User: The target is a cytochrome c domain-containing protein.

Target sequence: MRVRPPSRPAGRLAAAGLLLALWPALAQAGDPQAGKRKAGQCQTCHGMDGVAKIPQAPNLAGQQELYLKKALTDYKTGARRNEMMSLVAPALSEQDIDDLAAYYSAIPVEVKAPP

Starting minibinder: SDKEKKENKKYMKDIKKVVKKLKKKRKSASGLDRYLMDMVISNLVDIYPTLKAENAGDGKKVQKLKKKFEEKHGGNPKGMVKSQIEVGKRLIAW

Predicted structure:
């Protein structure tokens, strides 16, 4: 009767593989508190509360975070153009965009339908 | 640190240059361009004394100026300085 050869300890490799696979997935959404510190450059038109102060600027409060990132990135790259935002957005880093999008999207909004 | 003091001195020099040129250019600007120039001037003029106080090591003045800046402009001088200088340079070149 032949004895089975000892199995390799496969559990050690599986644990290491899972840890490595998770690392890159966390590079990510911005920090709303960092965004708040940067939002003073936005507030003259959009408000610190994301309620626009001029008729040419949209409200930002509670807008979808991914939409805000895309809009700012598109203004930064020139894929989207506006007289004011095309001058502002190229000065923002990718981290600034992530942080500002996180800040404004996190502002709570309440919606009331018209009577 | 000495690196931070050197960086602040460069920002302070750039602020002076950008504000001077924007104040000149805004005289012939109108509409939204003038509004943007005035916004950048206002932000940069109030960032400058915070940087100066930082380099002087005056921690109490730094905290007072940061609080005053937040009340008037929102945000924070260090969070805004680099991008506001760059916007100013773009407005000058426009």
């Amino acid at each position: 009767m032949r004895v089975r050869p000892p199995s390799r300890p496969a559990g050690r490799l599986a644990a290491a593989g899972l840890l490595l696979a998770l690392w890159p997935a966390l590079a990510q959404a911005g920090d709303p508190q960092a965004g708040k510190r940067k939002a003073g450059q936005c507030q003259t038109c959009h408000g610190m509360d994301g309620v626009a102060k001029i008729p040419q600027a949209p409200n930002l409060a509670g807008q979808q975070e991914l939409y805000l990132k895309k809009a700012l990135t598109d203004y930064k790259t020139g894929a989207r153009r506006n007289e004011m935002m095309s001058l502002v957005a190229p000065a923002l880093s990718e981290q600034d965009i992530d942080d500002l999008a996180a800040y404004y999207s996190a502002i709570p909004v309440e919606v009331k339908a018209p009577p | 640190s000495d690196k931070e003091k050197k960086e602040n001195k460069k920002y302070m020099k750039d602020i002076k240059k950008v504000v001077k040129k924007l104040k000149k250019k805004r005289k012939s600007a109108s509409g939204l361009d003038r509004y943007l120039m005035d916004m950048v001037i206002s932000n940069l003029v109030d960032i400058y004394p915070t940087l100066k106080a930082e380099n002087a090591g005056d921690g109490k003045k730094v905290q007072k100026l940061k609080k005053k800046f937040e009340e008037k402009h929102g945000g924070n001088p260090k969070g805004m300085v680099k991008s506001q200088i760059e916007v100013g340079k773009r407005l000058i070149a426009w």

Reply: All structures and outcomes here are computed predictions, and none is confirmed by experiment.

User: With the starting design as the reference, the first round is the binder replacement R90E. Would you keep it or drop it?

Reply: Drop it; predicted binding suffers. Binder Arg90, in helix 4, rests against target Pro90, whereas the glutamate variant has no reliably placed complex. Glutamate is shorter and oppositely charged, and either difference could matter.

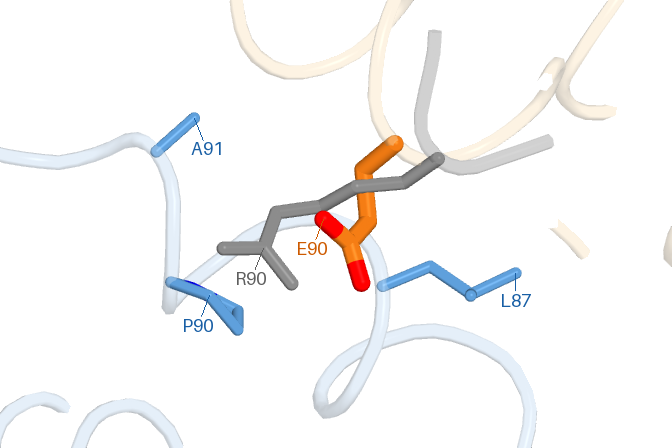
R90E near target Leu87, Pro90 and Ala91, with the old side chain gray, the new one orange and target residues blue. Dashes in these pictures mark polar contacts in a single prediction; a bond that most other predictions lack is treated as absent in the text.

User: Pick the word for binding with R90V: stronger or weaker?

Reply: Weaker, by prediction, and again the binder's position is uncertain. Valine adds no negative charge, so the likelier shared problem is losing arginine, whose long side chain reaches target Pro90.

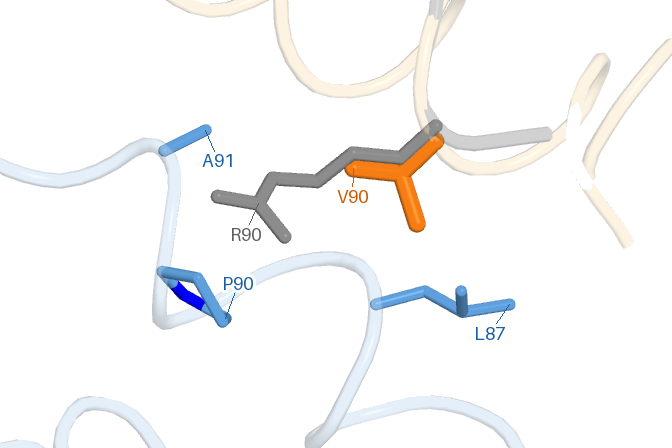
R90V laid onto the reference pose, with target Leu87, Pro90 and Ala91.

User: Tell me what V87W does to affinity for the target.

Reply: It lowers predicted affinity. Binder Val87, also in helix 4, only grazes target Leu87, Val88 and Ala91. Tryptophan may be too large for that space, though the variant yields no dependable pose in which to check.

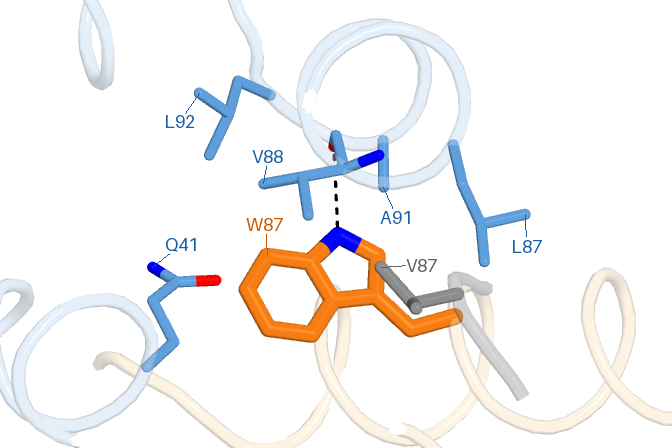
V87W with target Gln41, Leu87, Val88 and Ala91.

User: Does M80Q favour or disfavour binding?

Reply: It disfavours binding in the model. Binder Met80, in helix 4, lies against target Lys38, Gly40 and Gln41, and with glutamine no clear docking emerges. The two side chains are similar in length, which suggests that methionine's nonpolar character is what suits this patch.

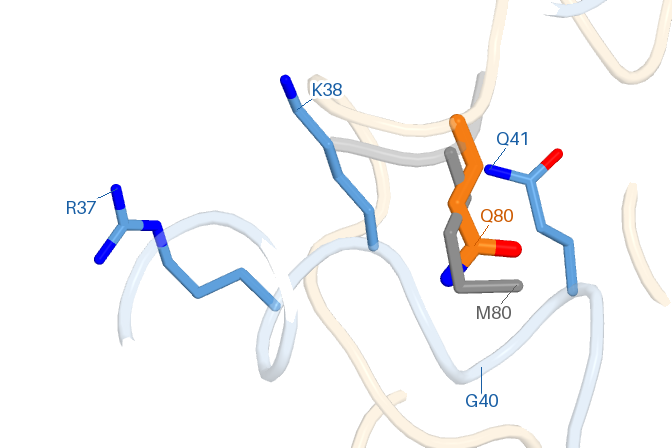
M80Q with target Arg37, Lys38, Gly40 and Gln41.

User: Does L91P do anything to binding at all?

Reply: Yes, it is predicted to weaken it. Binder Leu91 only brushes target Leu87, yet the variant cannot be placed with confidence. Proline lacks the backbone hydrogen used in helical hydrogen bonds, so it may distort helix 4.

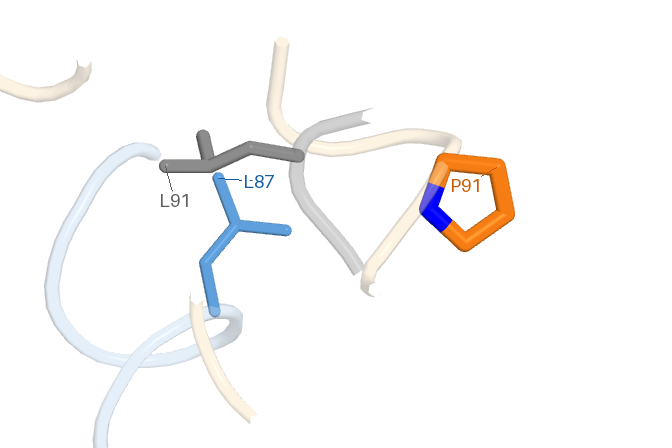
L91P laid onto the reference pose, with target Leu87.

User: Does H73S strengthen binding?

Reply: No, modelled binding gets weaker. Binder His73, in helix 3, lightly touches target Gly40, Gln43 and Met48. Serine leaves the binding mode unresolved, and such faint contacts do not clearly explain why.

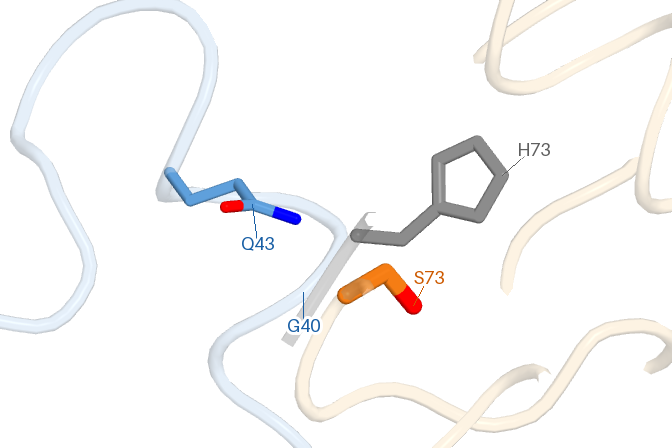
H73S with target Gly40 and Gln43.

User: Would you keep the M80W variant or drop it?

Reply: Drop it; binding is expected to suffer. No trustworthy pose remains once tryptophan replaces the binder methionine lying along target Lys38, Gly40 and Gln41. Together with M80Q, this suggests the site prefers a side chain that is slender as well as nonpolar.

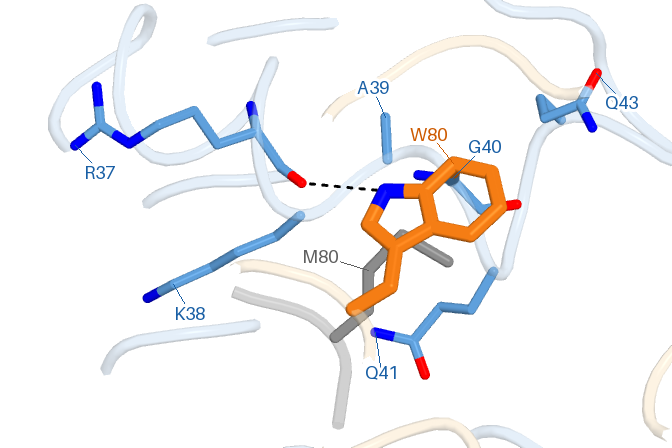
M80W with target Arg37 through Gln41, and Gln43.

User: Stronger or weaker with Y35T?

Reply: Weaker, as computed. Binder Tyr35, in helix 2, hydrogen-bonds to the backbone of target Thr44 and sits against target Thr44, Ile54 and Met84. Threonine has a hydroxyl too, but probably lacks the reach and broad surface for either job. The variant finds no convincing placement.

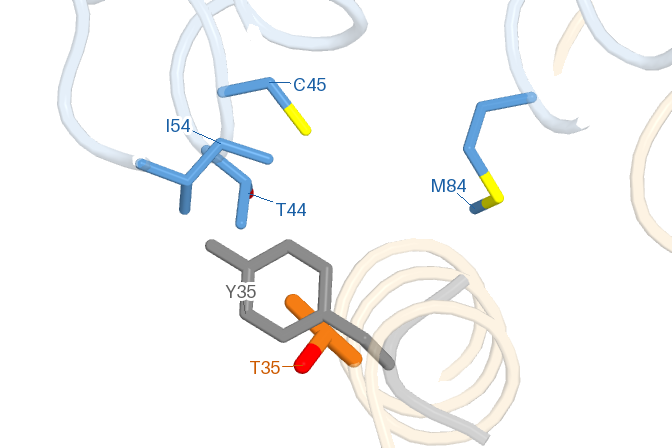
Y35T with target Thr44, Cys45, Ile54 and Met84.

User: What does R90I do to affinity?

Reply: It lowers it in the prediction, leaving the docking in doubt. Isoleucine might seem a natural partner for the nonpolar ring of target Pro90, but it fares poorly, like glutamate and valine. All three lack the length and positive charge of binder Arg90, so those features cannot be separated.

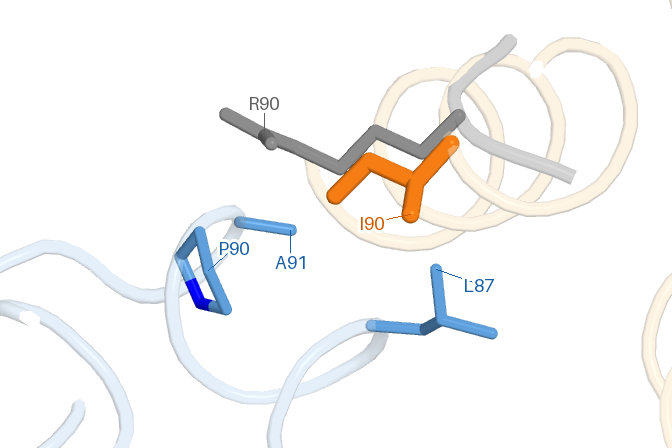
R90I laid onto the reference pose, with target Leu87, Pro90 and Ala91.

User: Comment on whether G75A favours or disfavours binding.

Reply: It disfavours predicted binding. Binder Gly75, in the loop before helix 4, skims target Lys36, Arg37, Gly40 and Met48. An added methyl group could crowd this approach or strain the turn, but the alanine complex is too uncertain to say.

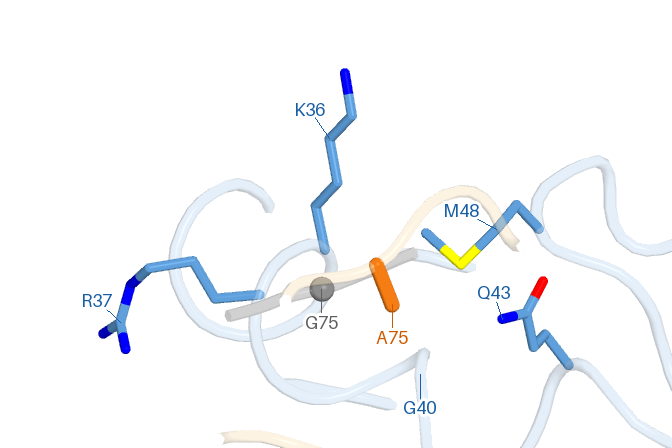
G75A with target Lys36, Arg37, Gly40 and Met48.

User: Does V87K have any effect on binding?

Reply: Yes, it weakens modelled binding, and no firm pose results. Lysine would put a charge beside nonpolar target Leu87, Val88 and Ala91. Since tryptophan also loses, a compact nonpolar residue seems to suit binder position 87. The starting design is still the reference.

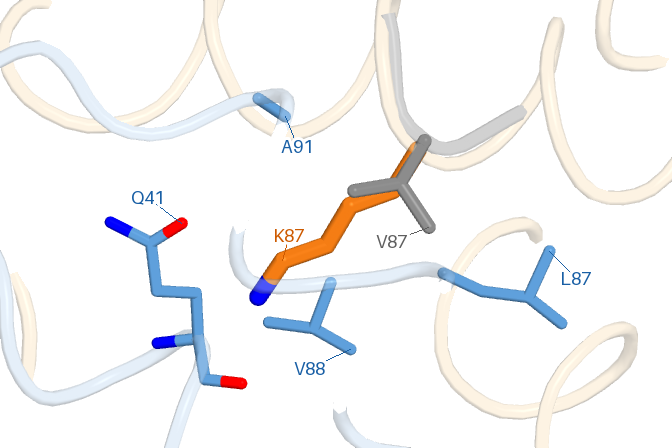
V87K laid onto the reference pose, with target Gln41, Leu87, Val88 and Ala91.

User: Does D33K strengthen binding to the target?

Reply: Yes, predicted binding becomes far stronger. Binder Asp33, in helix 2, holds a negative charge close to another on target Glu83. Lys33 makes no persistent target contact in this variant, so the gain probably comes from relieving repulsion, with no salt bridge needed. The D33K variant becomes the reference.

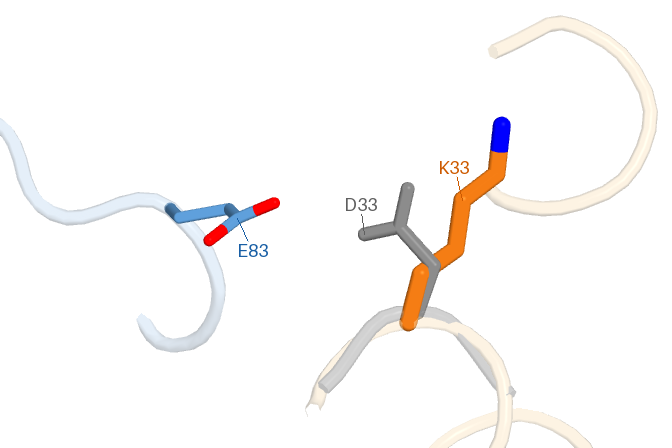
D33K with target Glu83.

User: On that reference, would you keep or drop H73L?

Reply: Drop it; computed binding suffers badly. Binder Leu73 grazes target Gly40, Gln43 and Met48 just as histidine does, but binder Tyr35 loses its packing against target Cys45 and Ile54. With serine also unfavourable, histidine may help seat the neighbouring interface in a way its own contacts do not reveal.

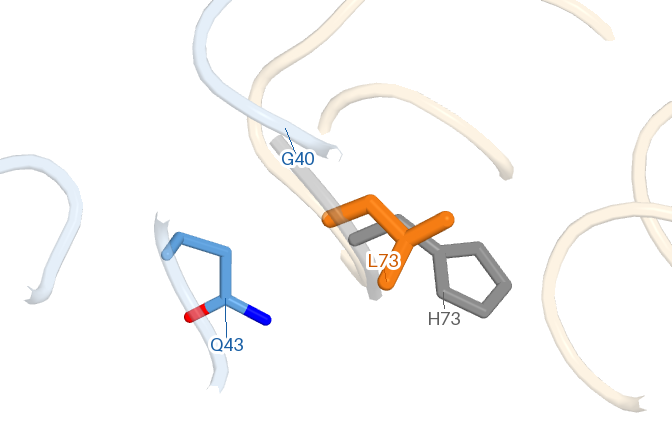
H73L with target Gly40 and Gln43.

User: Which word fits binding with W94Q, stronger or weaker?

Reply: Stronger, according to the prediction. Trp94, the binder's last residue, leans on target Leu87, and Gln94 does the same. A smaller polar side chain may suit a chain end better, but the contacts do not explain the gain. W94Q joins D33K in the reference.

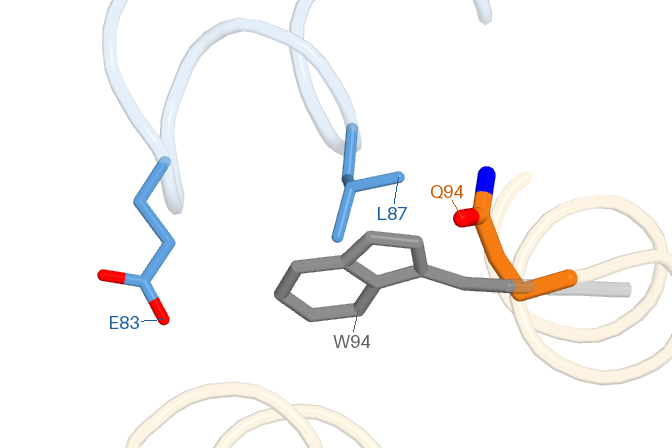
W94Q with target Glu83 and Leu87.

User: Tell me what G79W does to affinity.

Reply: It raises predicted affinity. Binder Gly79, in helix 4, has no side chain and scarcely meets target Arg37, Lys38 and Gln41. Trp79 lies against target Ala34, Arg37 and Lys38. Arginine and lysine have long hydrocarbon stems that can support an aromatic ring, so the added packing plausibly accounts for the gain. The replacement is carried forward.

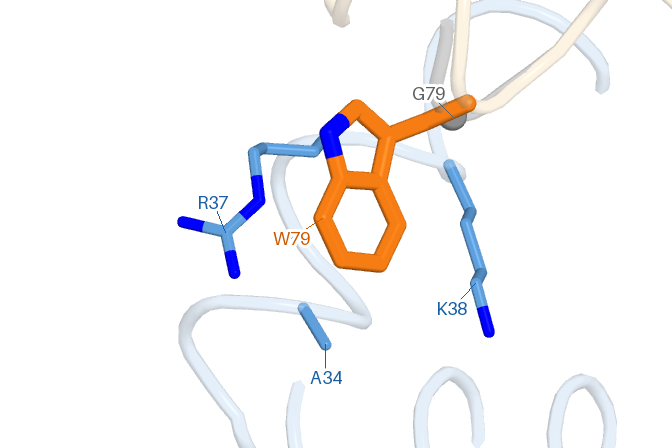
G79W with target Ala34, Arg37 and Lys38.

User: Is L36D favourable or unfavourable for binding?

Reply: Strongly unfavourable, in the model. In the reference, binder Leu36 in helix 2 nestles against target Met84, Leu87 and Val88. With aspartate, the binder has no credible placement. Burying a charge against this hydrophobic patch is likely costly, and the reference keeps leucine.

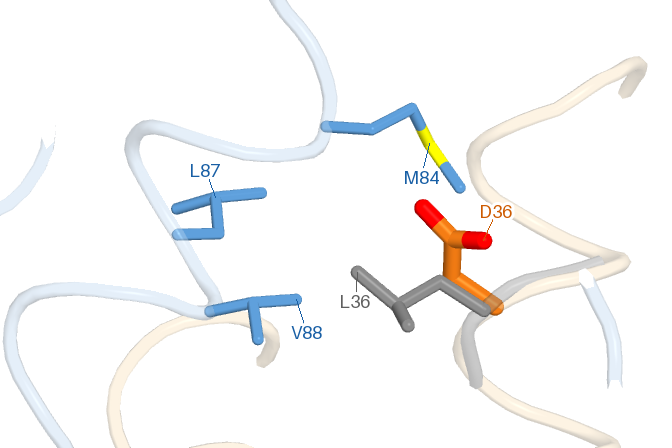
L36D laid onto the reference pose, with target Met84, Leu87 and Val88.

User: Does M39S change binding at all?

Reply: Yes, it is predicted to strengthen it. Binder Met39, in helix 2, packs against target Thr44, and Ser39 keeps that contact while adding a hydrogen bond. A small hydroxyl side chain plausibly matches threonine better. Elsewhere, binder Lys33 gains contact with target Met84, while binder His73 loses a backbone hydrogen bond to target Gln43, so the new bond may not be the whole explanation. M39S enters the reference.

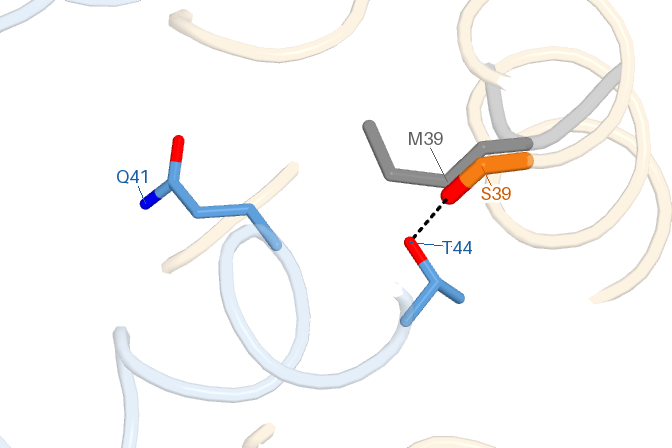
M39S with target Gln41 and Thr44.

User: Which design comes out best overall?

Reply: The one carrying D33K, M39S, G79W and W94Q. It is predicted to bind far better than the starting design, and its interface is modelled with confidence.

Final sequence: SDKEKKENKKYMKDIKKVVKKLKKKRKSASGLKRYLMDSVISNLVDIYPTLKAENAGDGKKVQKLKKKFEEKHGGNPKWMVKSQIEVGKRLIAQ

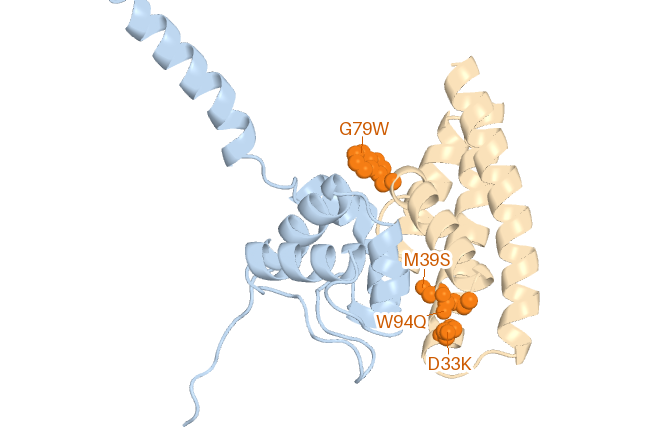
The whole final complex, with the target pale blue, the binder pale orange and the side chains changed by D33K, M39S, G79W and W94Q as orange spheres.

User: What does this target want from a binder?

Reply: On binder helix 2, the predictions favour hydrophobic Leu36 against target Met84, Leu87 and Val88, with aromatic Tyr35 and small, polar Ser39 both hydrogen-bonding to target Thr44. They prefer lysine to aspartate at binder position 33, near target Glu83.

On helix 4, they favour broad Trp79 and slender, nonpolar Met80 along the target stretch from Ala34 to Gln41. Binder position 87 does best with compact valine, and position 90 with arginine, which reaches target Leu87 and Pro90. Binder Asn76 and Ser83 add hydrogen bonds to the backbone of target Arg37 and to target Gln41, respectively, though no round tests them. Glutamine is preferred over tryptophan at the binder's end.

The predictions argue against acidic residues at binder positions 33 and 36, tryptophan at 80 or 87, lysine at 87, shorter side chains at 90, proline at 91, and replacing His73 or Gly75. Many of these losses come from variants of the starting design that lack a reliable pose, so their structural causes remain inferences.